Substitutions in a nanobody against a phage gp6-like head-tail connector protein

The target is a phage gp6-like head-tail connector protein from Bacillota.

Target sequence, possibly one domain of the protein: MTVKELMDKAALRNRLSDSLETGYDDDELIAYINDAINFVWHVLIDNNYYEVIGDTTFTKEVNEVPEDWYRATNQAPLLIRNNKVEVYGDVPYPVRYYRKPQFVSKTTDELPFKNEAFSNILAQLTVISAMSNHEFNMDVEQDLVEAIVGLL

Starting nanobody, numbered sequentially along the chain: QVQLVESGGGSVQAGGSLRLSCAASGTLLVRYRLGWFRQAPGKEREGVAALTPLTDSTYYADSVKGRFTVSLDNAKNTVYLQMNSLKPEDTALYYCAAGRVSSKPTLDLGDYAYWGQGTQVTVSA

Co-folded model of the target and the binder:
């Protein structure tokens, strides 16, 4: 699903178009979409959801940081400095890691989730964020967290 | 303070249509699990239709399935119940309700914390 398709879904389903007539442009909506992406992404990390997990093997003592690296899923003999990963244990070292949130910047971008259930969730969270002019906080939004977890 | 106010009730002949509205203040309905309930004289309150906006999921009682449609208008912060092909047995006081958000819609009264005062629907034979 593209960002454009999500905007159309949110506008059609929830009549956000009335709000767009009053001042929401594409850049404003993309900001709210990224707030929703960030919120969902961190819920998925806390639940070890497969789409937010990457796998790699560090074959050297000093390696490139994967582009999507956020953190290892467990304690590992790794040190990140100078934009490199240093392994202070045996190599090759296989690691599972949490991927960092994949944000969007333009309407032609694809959303970062393969599971289509998240397109509905993103649409509604975007509406909530836009109408409240408020970023999500997992500590405050426990009901939303539980609802998302209920889909996993 | 969350308040729910129903409107759109009235009298109609069998086969007719009505649209009930439930406007909310003090909160955004999109954050909740939403439901329509009804109570006929001498009967227990029963679930009619439920909507979970977050997942875009709906659930209907068998007695109204295919005739009733629940929807949410975010701009107006109002949930609707479109009632078509009305029957005399649809005569009741209709309530809207909001409860803690979940991935699944529900017709269980115990899952709803906020209730409107109700709007009367009367269907003549």
């Amino acid at each position: 699903m593209t960002v454009k398709e999500l905007m159309d879904k949110a506008a059609l389903r929830n009549r956000l178009s009335d709000s767009l007539e009053t001042g929401y442009d594409d850049d404003e909506l993309i900001a709210y979409i990224n707030d929703a992406i960030n919120f969902v992404w961190h819920v998925l990390i806390d639940n070890n959801y497969y789409e937010v997990i990457g796998d790699t093997t560090f074959t050297k003592e000093v390696n490139e940081v994967p582009e999507d690296w956020y953190r290892a899923t467990n304690q590992a003999p790794l040190l990140i400095r100078n934009n490199k990963v240093e392994v202070y244990g045996d190599v090759p070292y296989p690691v599972r890691y949490y991927r960092k949130p994949q944000f969007v910047s333009k309407t032609t971008d694809e959303l970062p989730f393969k599971n289509e259930a998240f397109s509905n969730i993103l649409a509604q969270l975007t509406v909530i964020s836009a109408m409240s002019n408020h970023e999500f906080n997992m500590d405050v939004e426990q009901d939303l967290v539980e609802a998302i977890v209920g889909l996993l | 303070q969350v308040q729910l106010v129903e409107s759109g009730g009235g009298s109609v002949q069998a086969g007719g249509s009505l649209r009930l509205s439930c406007a909310a203040s003090g909160t955004l309905l999109v954050r909740y699990r939403l439901g329509w309930f009804r109570q006929a004289p001498g009967k227990e309150r029963e679930g009619v239709a439920a909507l979970t906006p977050l997942t875009d999921s709906t659930y209907y009682a068998d007695s109204v399935k295919g005739r009733f449609t629940v929807s949410l208008d975010n701009a107006k912060n109002t949930v609707y119940l479109q009632m078509n092909s009305l029957k005399p047995e649809d005569t009741a006081l209709y309530y809207c309700a909001a409860g803690r958000v979940s991935s699944k819609p529900t017709l269980d009264l115990g899952d709803y914390a906020y209730w409107g005062q109700g709007t009367q629907v009367t269907v003549s034979a």

All structures and binding outcomes described here are computed predictions, not measurements.

1. With D to G at position 56 in CDR2 and R to K at position 100 in CDR3, the nanobody likely ranks above the starting design in predicted binding. Binder K100, like the arginine, lies against target D143 and forms salt bridges with D143 and E146. Binder residue 56 only grazes target N120 in either form. These unchanged contacts do not explain the gain or assign it to either substitution. Both are carried forward.

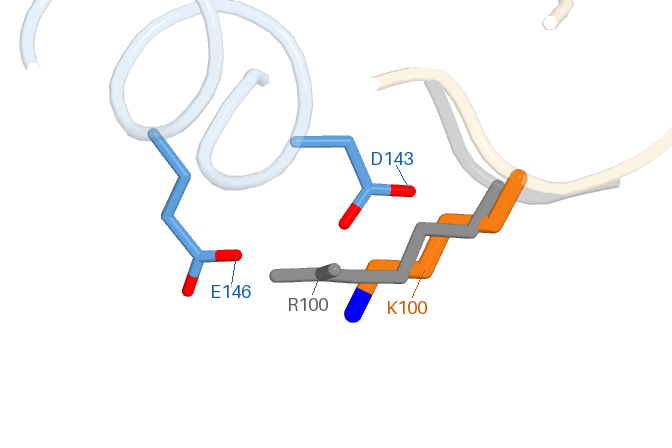
R to K at position 100 beside target D143 and E146, with the old side chain gray, the new one orange and target residues blue. The close-ups each come from a single predicted structure, whose polar contacts are dashed; the description keeps to bonds found in a majority of the models.

2. The predicted outcome of R to F at position 31 in CDR1, together with L to V at position 54 in CDR2, is a large loss of binding. In the best design so far, R31 rests on target I128 and forms a salt bridge with target E141, while L54 meets target I121, L125 and L144. The variant cannot be placed reliably on the target. Phenylalanine removes a charge and valine shortens a hydrophobic side chain, so either could be responsible. Neither is kept.

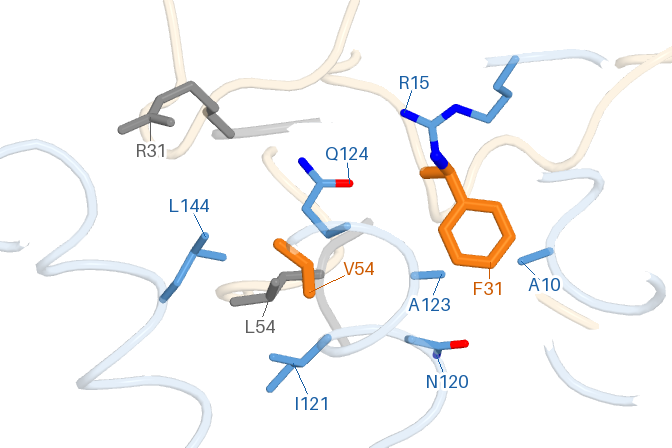
L to V at position 54 and R to F at position 31, with target residues including N120, I121, Q124 and L144.

3. For P to L at position 53 and T to S at position 55, both in CDR2, the prediction is much poorer binding. Beforehand, P53 makes a backbone hydrogen bond with target N120, and T55 touches target L151. No dependable pose emerges for the variant. Replacing proline may alter the loop, and serine lacks a methyl group that may help threonine meet a leucine. Both substitutions are dropped.

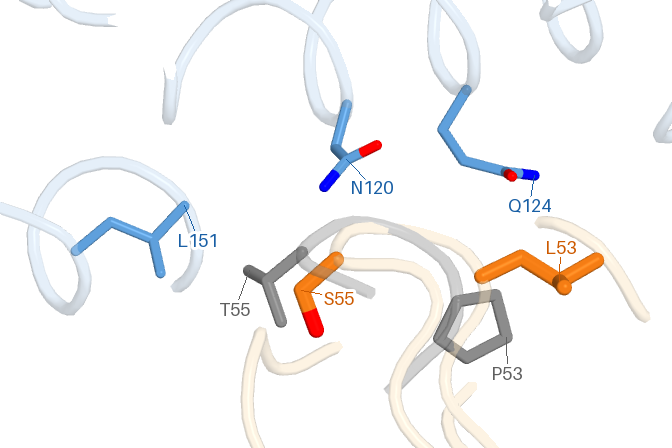
P to L at position 53 and T to S at position 55, with target N120, Q124 and L151.

4. With G to L at position 56 and S to M at position 102 in CDR3, the modelled complex seems more loosely bound. L56 settles against target N120, which glycine only brushes, while M102 stays as marginal to target A147 as serine is. Leucine may be a poor partner for the polar asparagine, although its effect is not isolated. The pair is not retained.

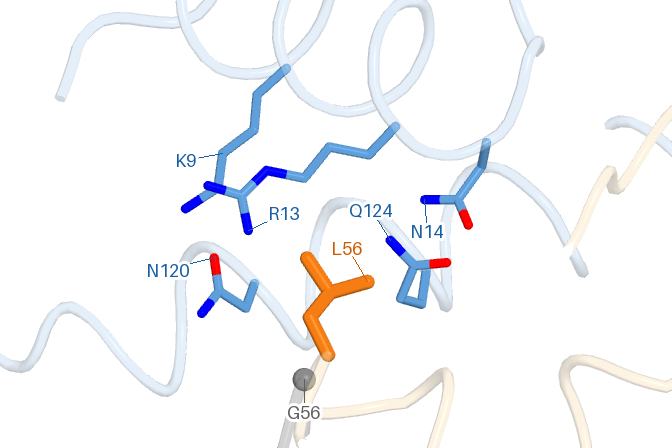
G to L at position 56, with target K9, R13, N14, N120 and Q124.

5. With T to I at position 55, the binder is predicted to rank above the best design so far. Isoleucine keeps the contact with target L151, reaches target I121 and adds a backbone hydrogen bond with target N120. Elsewhere, binder V101 takes over from S103 in touching target A147, and binder L54 loses target L144. A larger, nonpolar side chain plausibly suits the hydrophobic I121 and L151 better than one bearing a hydroxyl. I55 is carried forward.

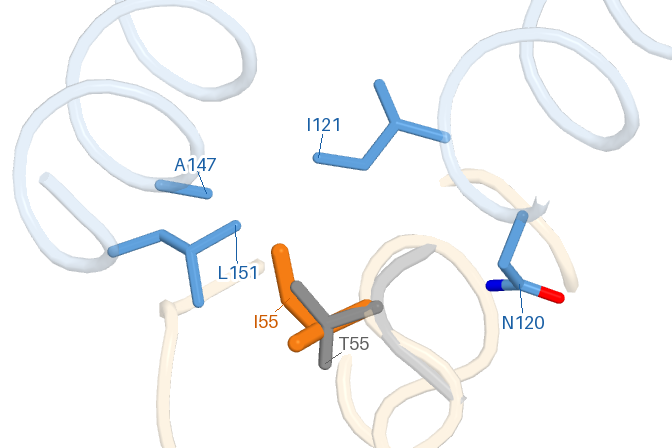
T to I at position 55, with target N120, I121, A147 and L151.

6. The computed outcome of L to S at position 28 in CDR1 is a large loss of binding. Leucine lies against M131 on a target helix, whereas the serine variant has no trustworthy placement. Because this substitution is made alone, it suggests that the hydrophobic contact matters and that a small polar group cannot replace it. L28 stays.

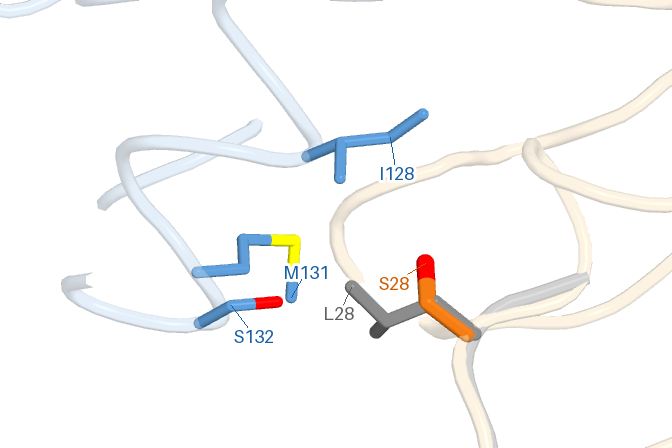
L to S at position 28, overlaid on the earlier design's pose, with target I128, M131 and S132.

7. For T to S at position 106 in CDR3, predicted binding is essentially unaffected. Neither residue makes lasting contact with the target, which probably explains why the missing methyl group matters little. The best design so far keeps T106.

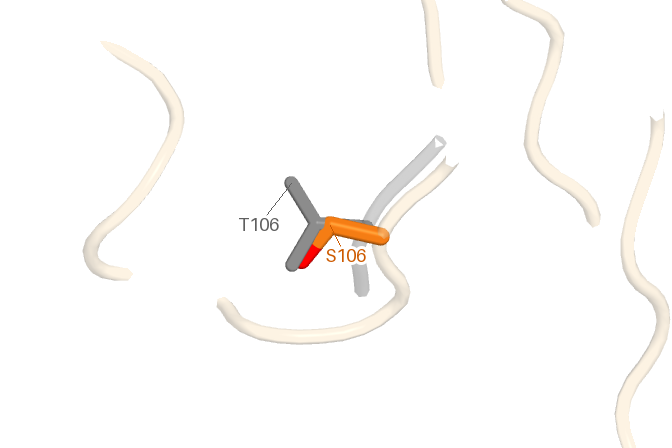
T to S at position 106, with no target residue near enough to be drawn.

8. With I to V at position 55 and K to Y at position 100, the modelled complex seems far more loosely bound. Before the change, I55 spans target I121 and L151, and K100 pairs with the acidic target residues D143 and E146. The variant's pose is too uncertain to give new contacts. Valine has less reach and tyrosine cannot form salt bridges, so both may contribute. Neither is adopted.

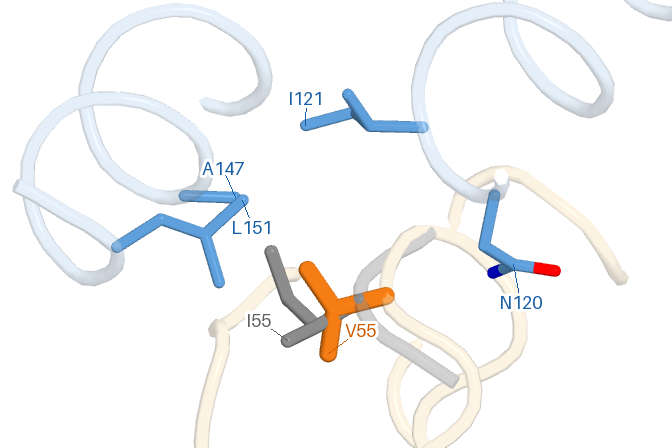
I to V at position 55, with target N120, I121, A147 and L151.

9. With P to A at position 53 and V to I at position 101 in CDR3, the binder likely ranks alongside the best design so far in predicted binding. A53 preserves the backbone hydrogen bond with target N120, so that bond does not require proline. I101 retains valine's contacts with target D143 and A147 but loses L144. Both substitutions appear tolerated, unless their effects cancel, and neither is carried forward.

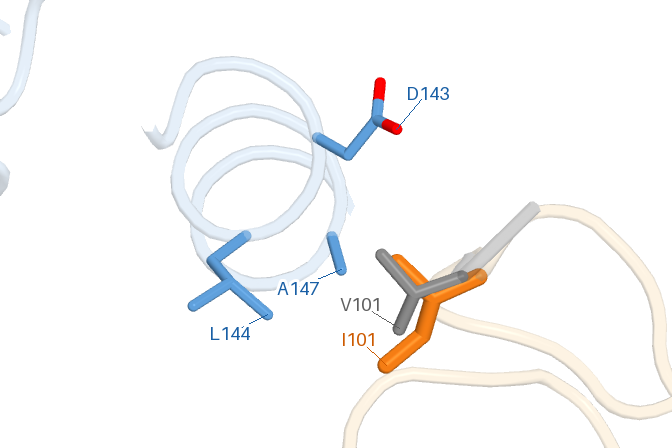
V to I at position 101, with target D143, L144 and A147.

10. The predicted outcome of V to I at position 30 in CDR1 is a large loss of binding. Isoleucine keeps valine's contacts with target Q124 and I128 and adds V127, but other interactions shift. The backbone hydrogen bond of binder P53 moves from target N120 to Q124, binder framework residue N74 switches its hydrogen bond from target Q124 to N14, and binder V101 loses target L144. The extra carbon may push the nanobody out of a close fit. V30 is retained.

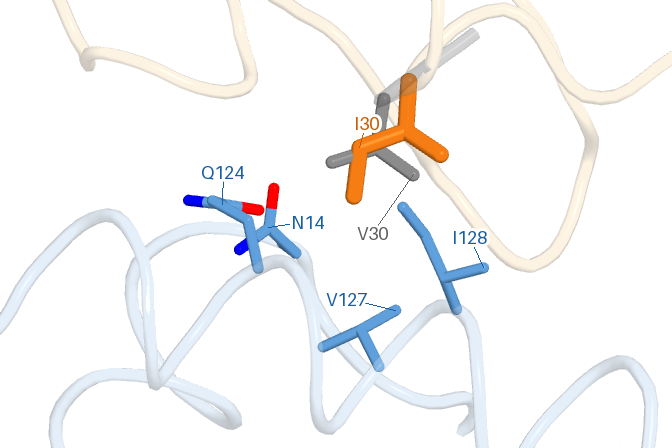
V to I at position 30, with target N14, Q124, V127 and I128.

11. For P to L at position 53 and V to T at position 101, the computed result is much poorer binding. L53 loses the backbone hydrogen bond with target N120 and only skims N120 and Q124. T101 keeps target D143 and L144 but loses A147, while binder L54 regains target L144. Both variants containing L53 fare badly and the one with A53 does not, which suggests a size limit, though the polar threonine may also contribute. The pair is discarded.

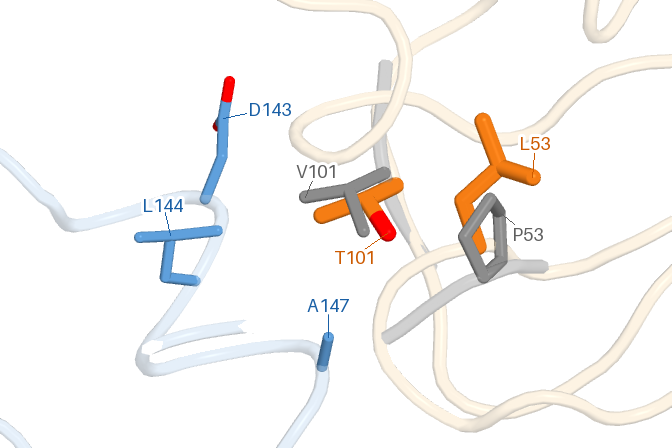
V to T at position 101 and P to L at position 53, with target D143, L144 and A147.

12. With L to F at position 54, the predicted complex seems much more loosely bound. Phenylalanine keeps the backbone hydrogen bond with target N120 and the contacts with I121 and L125, and also reaches target Q124, L144, A147 and I148. The wider contact does not itself explain the loss. One possibility is that the rigid ring fits poorly among these helical residues. L54 remains.

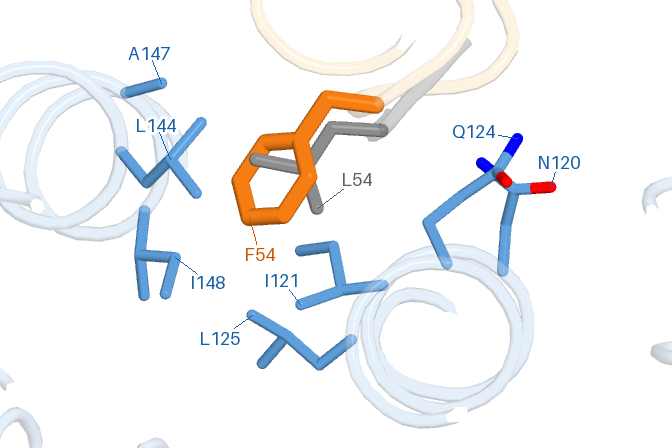
L to F at position 54, with target N120, I121, Q124, L125, L144, A147 and I148.

13. With L to V at position 28 and G to F at position 56, the binder is expected to rank far below the best design so far. V28 still touches target M131. F56 presses against target R13, N120 and Q124, where glycine hardly meets N120, and binder residues 53, 54 and 55 all lose their backbone hydrogen bonds with N120. Bulk at position 56 may displace CDR2, although a cost from the shorter V28 cannot be excluded. Neither substitution is kept.

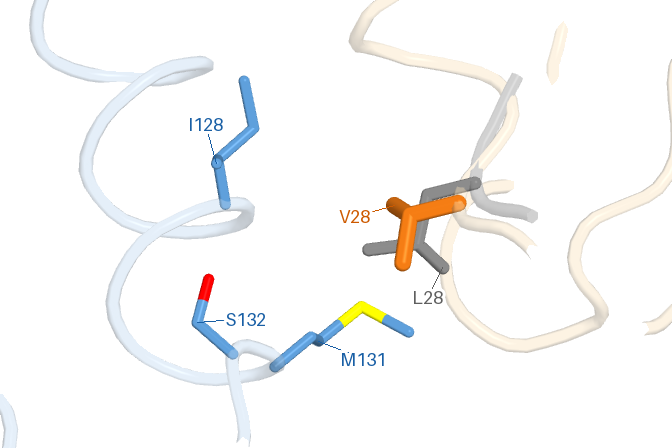
L to V at position 28, with target I128, M131 and S132.

14. The modelled outcome of G to L at position 56 and S to N at position 102 is a large loss of binding. G56 and S102 have only glancing contact with target N120 and A147, respectively, and the variant yields no reliable pose. As in variants 4 and 13, a large residue at position 56 accompanies a loss, but always alongside another substitution. The best design so far is unchanged.

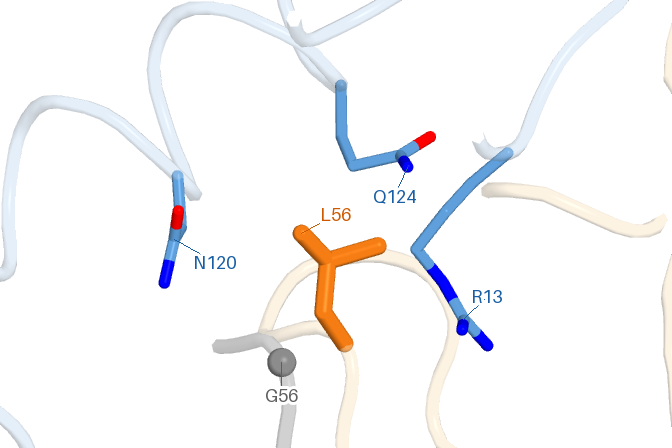
G to L at position 56, with target R13, N120 and Q124.

15. For T to V at position 52 in CDR2 and V to A at position 101, the prediction is improved binding. Binder residue 52 has no persistent target contact in either form. A101 keeps target D143 but gives up L144 and A147, so the contacts do not account for the gain. Valine might stabilize CDR2, or alanine might let CDR3 settle more easily, but the effects cannot be separated. Both are carried forward.

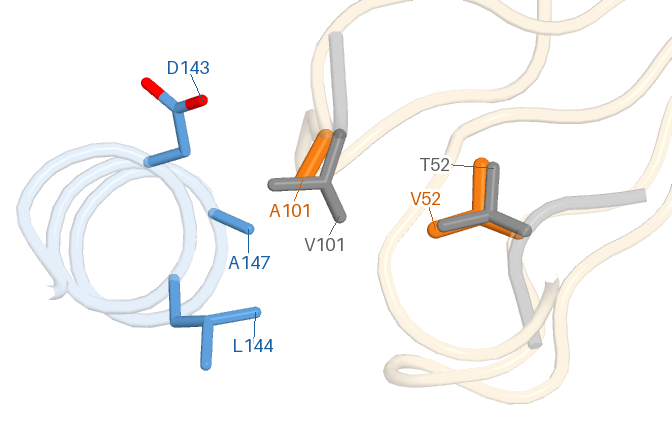
V to A at position 101 and T to V at position 52, with target D143, L144 and A147.

16. With L to I at position 54 and K to S at position 100, the computed complex seems more loosely bound. I54 reproduces leucine's backbone hydrogen bond with target N120 and its contacts with I121, L125 and L144. S100 loses lysine's salt bridge with target E146 and scarcely reaches D143. The lost charge is the more evident explanation, though isoleucine's different branching may also matter. Neither is retained.

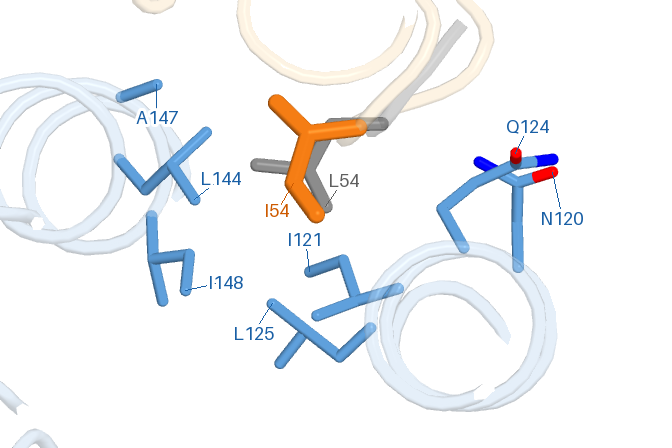
L to I at position 54, with target residues including N120, I121, L125 and L144.

17. With R to W at position 31 and L to F at position 54, the binder is predicted to rank far below the best design so far. R31 normally pairs with target E141, and L54 lies against target I121, L125 and L144, but the variant cannot be positioned with confidence. Tryptophan cannot maintain the salt bridge, yet F54 alone is already damaging in variant 12, so the cost of W31 is unknown. Both are dropped.

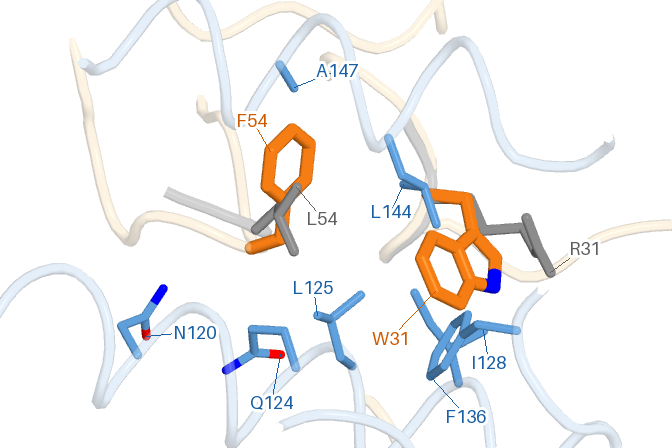
R to W at position 31 and L to F at position 54, overlaid on the earlier design's pose, with target residues including L125, I128, F136 and L144.

The best design overall is variant 15, which differs from the start by carrying V52, I55, G56, K100 and A101. Its predicted binding is far better than that of the starting design, and its interface is modelled with moderate confidence.

Final sequence: QVQLVESGGGSVQAGGSLRLSCAASGTLLVRYRLGWFRQAPGKEREGVAALVPLIGSTYYADSVKGRFTVSLDNAKNTVYLQMNSLKPEDTALYYCAAGKASSKPTLDLGDYAYWGQGTQVTVSA

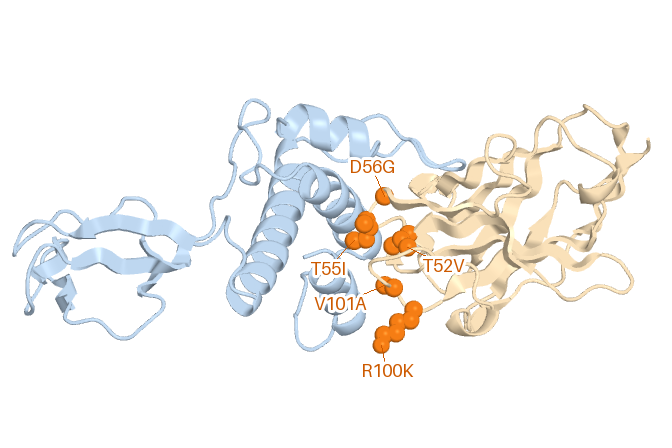
The whole final complex, with the target pale blue, the binder pale orange and side chains that differ from the start as orange spheres.

The predictions favor aliphatic side chains of closely matched size against this target's helices. In CDR1, these are L28 on target M131 and V30 on target Q124 and I128. In CDR2, they are L54 on target I121, L125 and L144, and I55 on target I121 and L151. Backbone hydrogen bonds link binder positions 53 and 54 to target N120, and framework N74 meets target Q124 and V127. The favored designs also keep positive charges opposite acidic residues, with R31 at target E141 and K100 at target D143 and E146. Compact residues appear suitable at binder positions 53, 56 and 101, although the evidence for these and for the charges comes from paired substitutions.

The predictions argue most directly against serine at position 28, isoleucine at 30 and phenylalanine at 54. Less directly, they disfavor leucine at 53, bulk at 56 and loss of charge at 31 or 100. Touching more of the target is not enough, since enlarging residue 30 or 54 adds contacts while sharply weakening predicted binding.